Mutating a minibinder against LeuO

A lone phenylalanine is the only aromatic residue in this binding site on LeuO, an HTH-type transcriptional regulator from Pseudomonas. The rest is mostly helical surface, rich in leucine, valine and alanine, with a few charged and polar side chains. The binder is a helical protein of 85 residues. All structures and outcomes here come from a prediction model, and real binding may differ.

Target sequence: MKRNDLRSIDLNLLVVFEALIQERNVTRAASRLSMGQPAVSGALRRLRALFNDPLFKRTGREMKPTPRAISVAQTLGPALDSVCNAIANAQD

Starting binder: SSSAELVVKELEKIAEQLEKNPGNPDVAIIVFLLLQELQREAEEAKKSGGSSEKDSNIARTFSDPAVQEAIQRLIDKAAEALEKS

Co-folded model of the target and the binder:
């Protein structure tokens, strides 16, 4: 099961965060997720409120993750894998 | 059931994230959100349980008392971590 198969909008915020970490670019993250750029920007706004941190700062053309964003990313991958696996096991 | 046992094992892996990072509010926030969404997905599967075999299996597995107890303990643990931060 892929992360994009989950049926939650709040879970989609975390998937958007993961895409932004990987792509470091809103346009590329939006393309990867088949989302519009306004939707990704809206998700980022919600993520910033959730973690009370900018998470990414634009420096010229670059989008650099903050130290807090890097820390969140290190935890998110394994936790999201476990959720996806739980759903997959439950489907059987 | 074996499906319920496998789901409990995955929830235990999530609990390890909380235990590895005591007092880290970001970890607790992630875990709490994922568990809340997992509960919502299970409830949605219950509503549409006759629509697909996958949804029926999800609904049945997540109704198992062992799974529900594991989910509740993890929700409580994440909430405690947020209160401490």
């Amino acid at each position: 099961m892929k992360r994009n198969d989950l049926r939650s909008i709040d879970l989609n915020l975390l998937v958007v965060f993961e895409a932004l970490i990987q792509e470091r670019n809103v346009t590329r993250a939006a393309s990867r997720l088949s989302m519009g750029q306004p939707a990704v920007s809206g998700a980022l706004r919600r993520l910033r409120a959730l973690f009370n941190d900018p998470l990414f700062k634009r420096t010229g053309r670059e989008m650099k993750p903050t130290p807090r964003a890097i820390s969140v990313a290190q935890t998110l991958g394994p936790a999201l894998d476990s959720v996806c696996n739980a759903i997959a096991n439950a489907q059987d | 059931s074996s499906s319920a046992e496998l789901v409990v094992k995955e929830l235990e892996k999530i609990a390890e994230q909380l235990e590895k990072n005591p007092g880290n509010p970001d970890v607790a926030i992630i875990v709490f959100l994922l568990l809340q969404e997992l509960q919502r997905e299970a409830e949605e599967a219950k509503k549409s349980g006759g629509s697909s075999e996958k949804d029926s299996n999800i609904a049945r597995t997540f109704s198992d008392p062992a799974v529900q107890e594991a989910i509740q303990r993890l929700i409580d643990k994440a909430a405690e971590a947020l209160e401490k931060s």

At the start, the binder's second helix lays Ile29, Ile30, Leu33 and Leu34 across a nonpolar patch that includes target Leu14, Leu50, Phe51 and Leu76. Its first helix follows the target from Ser82 to Ala90, and its third meets the chain end around Gln91. Each design mutates the running best, initially this sequence.

When Glu37→Asp/Ile58→Val is modeled, the complex is about as stable as before. The shorter Asp37 no longer sits close to the like charge of target Asp10 and packs only against target Leu11. Val58 keeps isoleucine's contacts with target Ala90 and Gln91, including a backbone hydrogen bond that needs no particular side chain. The starting design stays.

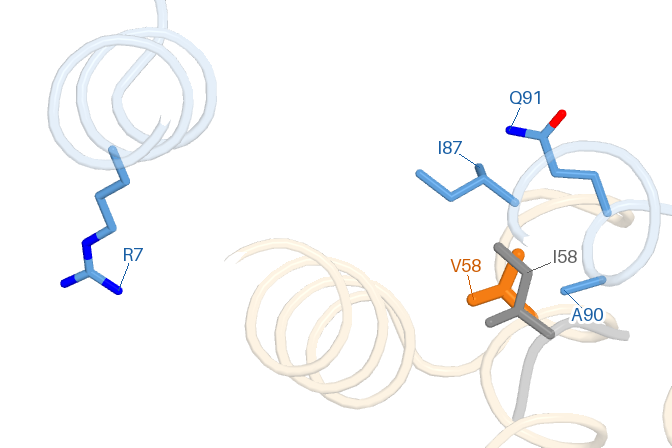
Ile58→Val near target Ile87, Ala90 and Gln91, with the old side chain gray, the new one orange and target residues blue. Each close-up shows one of several predicted models, with close polar atoms joined by dashes; only those that persist from model to model count as bonds in the text.

The predicted binding call for Gln17→Ile/Val27→Ala/Ile58→Met is a gain. Gln17 only grazed the target, whereas Ile17 rests on target Pro78 and Ala79, a nonpolar surface suited to a hydrocarbon side chain. The longer, flexible Met58 reaches target Ile87 and keeps the backbone bond to Ala90. Ala27 largely lets go of target Thr75, and binder Glu10 picks up a hydrogen bond to target Ser82. Added hydrophobic packing is a plausible cause, though no single mutation can take the credit. All three carry forward.

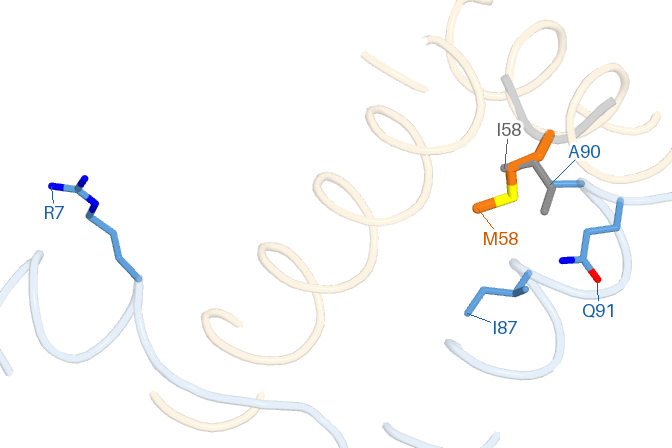
Ile58→Met beside target Ile87, Ala90 and Gln91.

What Glu10→Asn/Asn57→Trp does to predicted binding is weaken it sharply. Glu10 lay along target Ser82, Asn85 and Ala86, while Asn57 hydrogen-bonded to the backbone of target Gln91 and Asp92. A shorter residue at one site and a bulky ring at the other could disrupt both, but the model cannot place this binder reliably, so the cause stays open. Both are dropped.

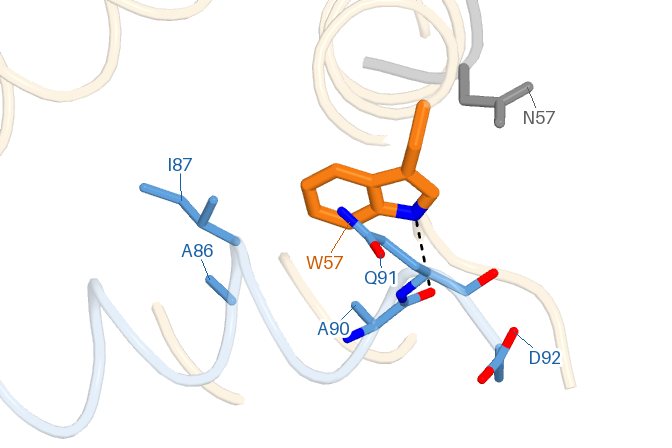
Asn57→Trp with target Ala90, Gln91 and Asp92.

Relative to the running best, Glu37→Gly makes the predicted interaction stronger. Glu37 packed on target Leu11, and glycine hardly reaches the target at all. Meanwhile binder Arg40 regains a salt bridge with target Asp10 that the starting design had. Removing an acid from beside Asp10 may be worth more than the lost packing, which would also explain why aspartate, still an acid, brought no evident benefit. Gly37 joins the running best.

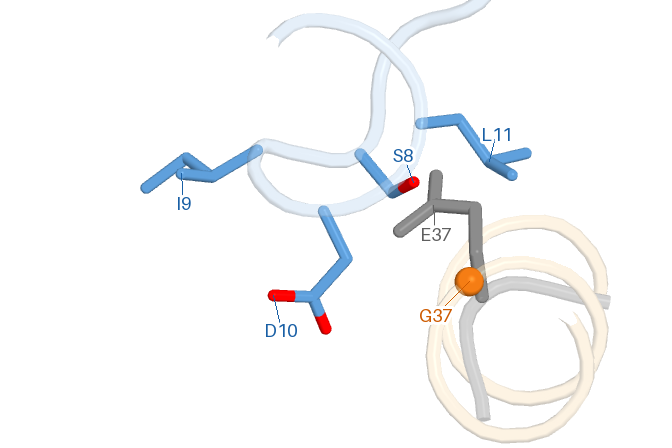
Glu37→Gly next to target Ser8, Asp10 and Leu11.

With Ala27→Leu modeled, the complex is destabilized. Leucine makes no more contact with target Thr75 than alanine does. Nearby, binder Ile30 leaves target Thr75 and Leu76 and meets Leu14, suggesting that the extra bulk shifts how the helix sits. Ala27 is kept.

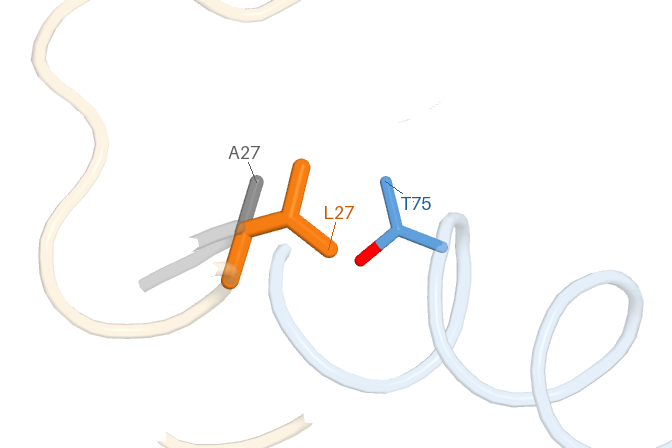
Ala27→Leu near target Thr75.

For Val31→Ile/Gln68→Glu, the computed binding call is no change. Neither binder position has a lasting contact with the target before or after, so the added methyl group and negative charge have no obvious partner. Neither is adopted.

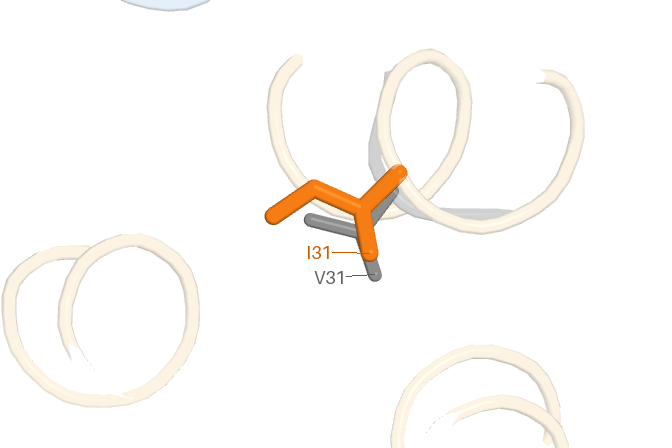
Val31→Ile, with no target residue close enough to draw.

The expected effect of Glu10→Ser/Ile29→Val/Ile30→Met is to weaken binding greatly. Val29 falls short of target Phe51. Met30 keeps target Phe51 and Leu76 and adds Leu14, but gives up Val72 and Thr75. Ser10 trades target Asn85 and Ala86 for Ser82 and Val83, hydrogen-bonding to the Ser82 backbone. Binder Ile17 and Leu34 also lose target Pro78 and Ala79, respectively. The nonpolar core appears to loosen, though the blame cannot be divided. The running best stands.

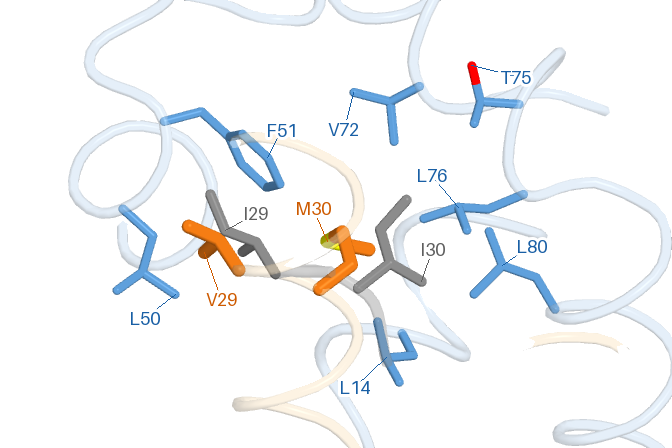
Ile30→Met and Ile29→Val among target Leu50, Phe51, Val72, Thr75 and Leu76.

Against the running best, Glu41→Leu/Phe62→Leu makes the modeled interaction neither stronger nor weaker. Glu41 formed a salt bridge with target Arg7 and hydrogen bonds to the backbone of Arg7 and Ser8. Leucine can do neither and packs on target Ile87 instead, while Leu62 covers target Ala90 as phenylalanine did. New packing, including binder Phe32 on target Leu6, may offset the lost polar bonds. The pair is not retained.

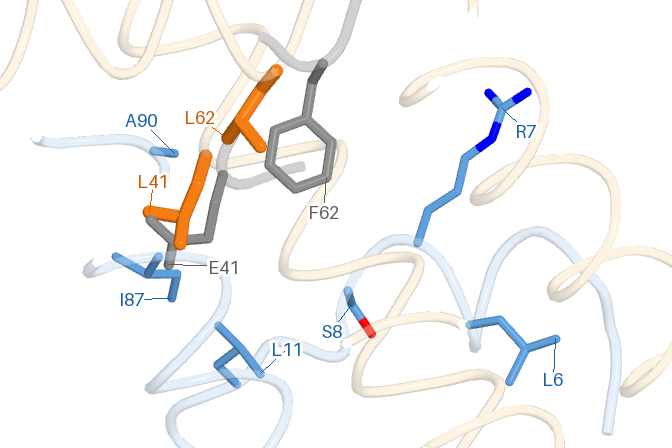
Glu41→Leu and Phe62→Leu with target Arg7, Ser8, Ile87 and Ala90.

Modeling Ala45→Arg leaves the complex essentially unaffected. Ala45 just brushed target Arg7, and the new arginine finds no regular partner. It probably points into solvent, away from that like charge. Alanine stays.

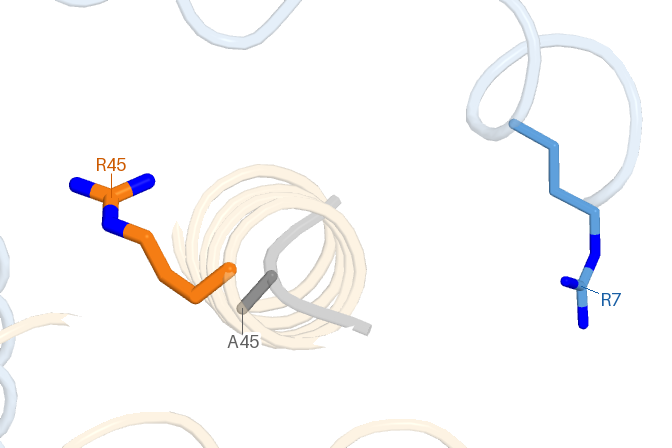
Ala45→Arg near target Arg7.

The predicted call for Glu10→Leu/Ile29→Tyr/Leu38→Arg is a large loss of binding. No trustworthy arrangement of the complex emerges, so only the old contacts offer clues. Ile29 lay on target Phe51 and Leu38 on target Ile87, nonpolar spots that may resist a large polar ring and a charge. Leu10 also removes a polar group from beside target Asn85. None carries forward.

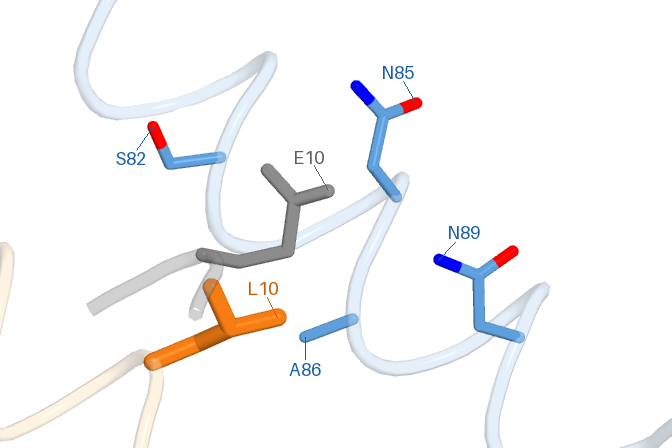
Glu10→Leu facing target Ser82, Asn85, Ala86 and Asn89.

What Ser3→Gly/Glu44→Tyr does to computed binding is leave it much as it is. Without a hydroxyl, Gly3 loses the hydrogen bond to the backbone of target Asn89. Tyr44 lies against target Arg7, which glutamate scarcely reached, and aromatic rings often pair well with arginine. These changes may cancel, or both may matter little. The running best is unchanged.

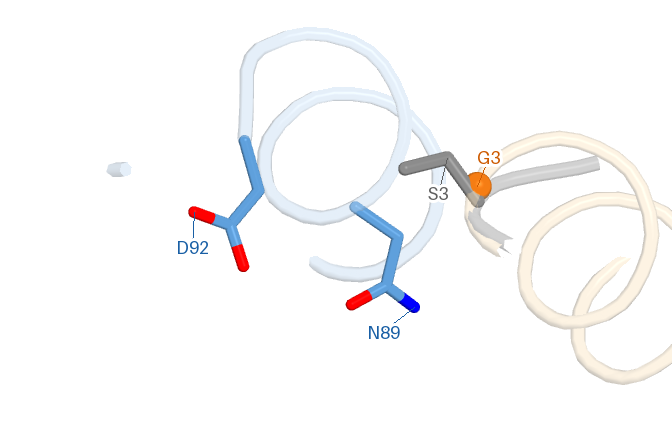
Ser3→Gly near target Asn89 and Asp92.

Compared with the running best, Asp26→Glu makes the predicted interaction weaker. Both acids form a salt bridge with target Arg68 and pack on target Phe51 and Val72, so the contacts do not explain the loss. The longer chain may pay more to hold the same position. Asp26 remains.

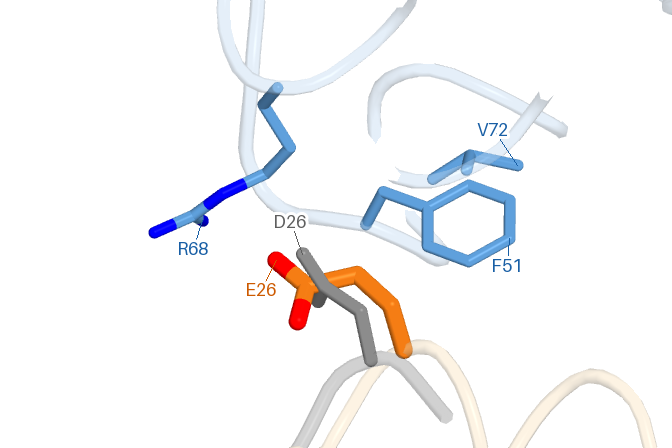
Asp26→Glu with target Phe51, Arg68 and Val72.

When Lys54→Gln/Thr61→Met is modeled, the complex is heavily destabilized. Gln54 mostly slips off target Gln91. Met61 still packs on target Ala90 but lacks the hydroxyl with which threonine can bond to that backbone. Binder Met58 loses its own bond to Ala90 and its packing on Gln91, and binder Ser3 loses its bond to target Asn89. The hold on the target's helix end seems to unravel, despite a new bond from binder Arg40 to the target Arg7 backbone. Both mutations are discarded.

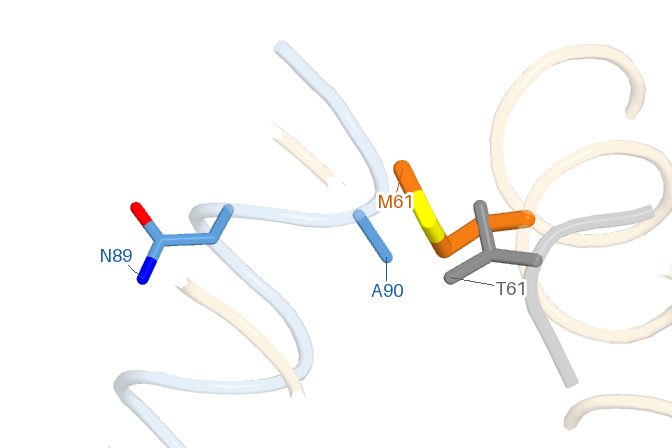
Thr61→Met beside target Asn89 and Ala90.

The modeled binding call for Glu10→Ala/Leu33→Val/Asn57→Gly is a loss. Each mutation shortens a side chain. Ala10 retains target Ala86 but not Asn85, Val33 exchanges target Leu50 for the charged Asp10 while keeping Leu14, and Gly57 forfeits the hydrogen bonds to target Gln91 and Asp92. Any of these could contribute, and none is kept.

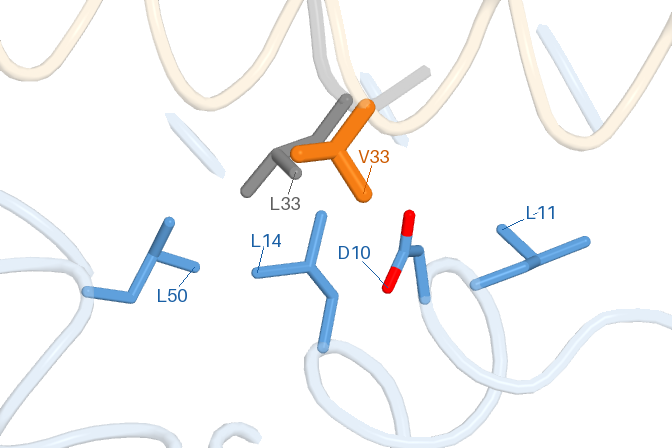
Leu33→Val near target Asp10, Leu11, Leu14 and Leu50.

Ile30→Val/Gly37→Asp is expected to weaken binding. One carbon smaller, Val30 holds target Phe51 and Leu76 but misses Val72 and Thr75. Asp37 touches target Leu11 and returns an acid to the neighborhood of target Asp10, whose salt bridge with binder Arg40 disappears. Thinner packing and unfavorable charge are both plausible causes. Ile30 and Gly37 stay.

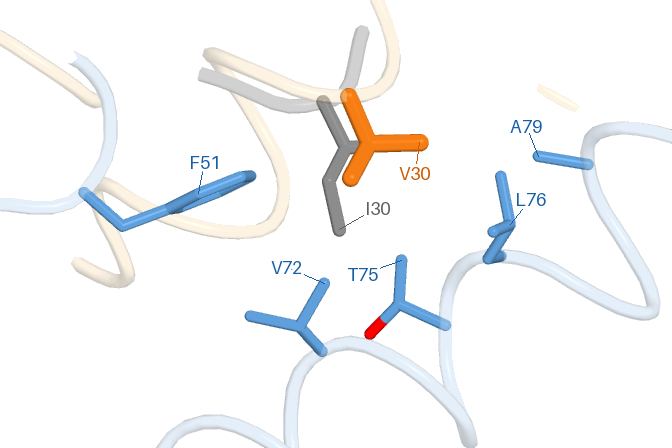
Ile30→Val with target Phe51, Val72, Thr75 and Leu76.

Relative to the running best, Pro22→Ala/Ile29→Leu makes the computed interaction stronger. Leucine branches farther from the backbone than isoleucine, and Leu29 spans both target Leu50 and Phe51, where Ile29 in the running best reached only Phe51. Binder Leu34 adds target Leu76 and binder Glu41 adds target Ile87, although binder Leu33 loses target Leu14. A closer fit at 29 is the natural reading, but Ala22, in a loop that stays off the target, could help indirectly. Both are kept.

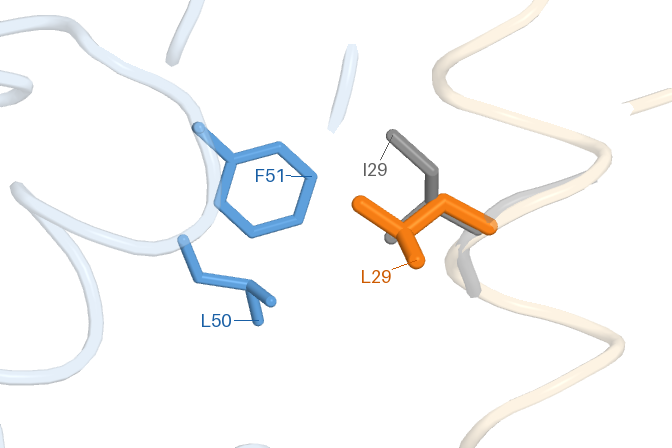
Ile29→Leu against target Leu50 and Phe51.

This last design is the best overall. It carries Gln17→Ile/Pro22→Ala/Val27→Ala/Ile29→Leu/Glu37→Gly/Ile58→Met and is predicted to bind far better than the start, with a confidently modeled interface.

Final binder: SSSAELVVKELEKIAEILEKNAGNPDAALIVFLLLQGLQREAEEAKKSGGSSEKDSNMARTFSDPAVQEAIQRLIDKAAEALEKS

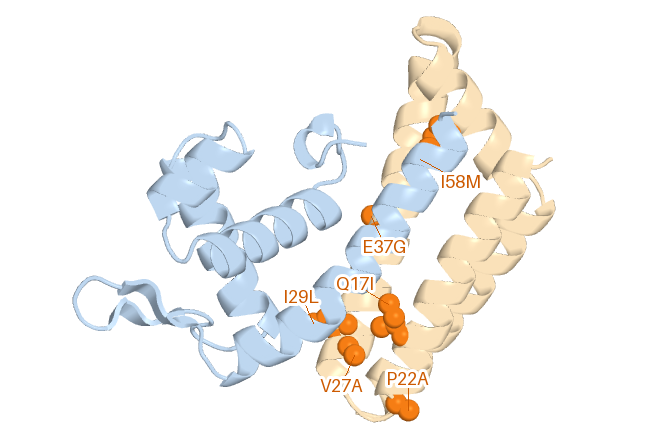
The final complex, with the target pale blue, the binder pale orange and side chains that differ from the start as orange spheres.

The predictions favor a core of medium-sized aliphatic side chains: binder Leu29, Ile30, Leu33 and Leu34 over the patch around target Leu50, Phe51 and Leu76, extended by Ile17 on target Pro78 and Ala79 and by Leu38 and Met58 on target Ile87. Designs that shorten 29, 30 or 33 fare worse, though always alongside other mutations.

Around that core, they favor the short acid Asp26 facing target Arg68, a small residue at 27, and glycine at 37 near target Asp10. Lys54, Asn57 and Thr61 hold the target's chain end, the last two through hydrogen bonds to its backbone. Glu10 lies along target Ser82 to Ala86, and every design replacing it loses ground, although none changes it alone. Binder positions 3, 31, 41, 44, 45, 62 and 68 appear more tolerant. The changes to avoid, by these predictions, are leucine at 27, a longer acid at 26, an acid at 37 and, less certainly, charged or bulky polar groups in the core and the loss of hydrogen bonds around target Ala90 and Gln91.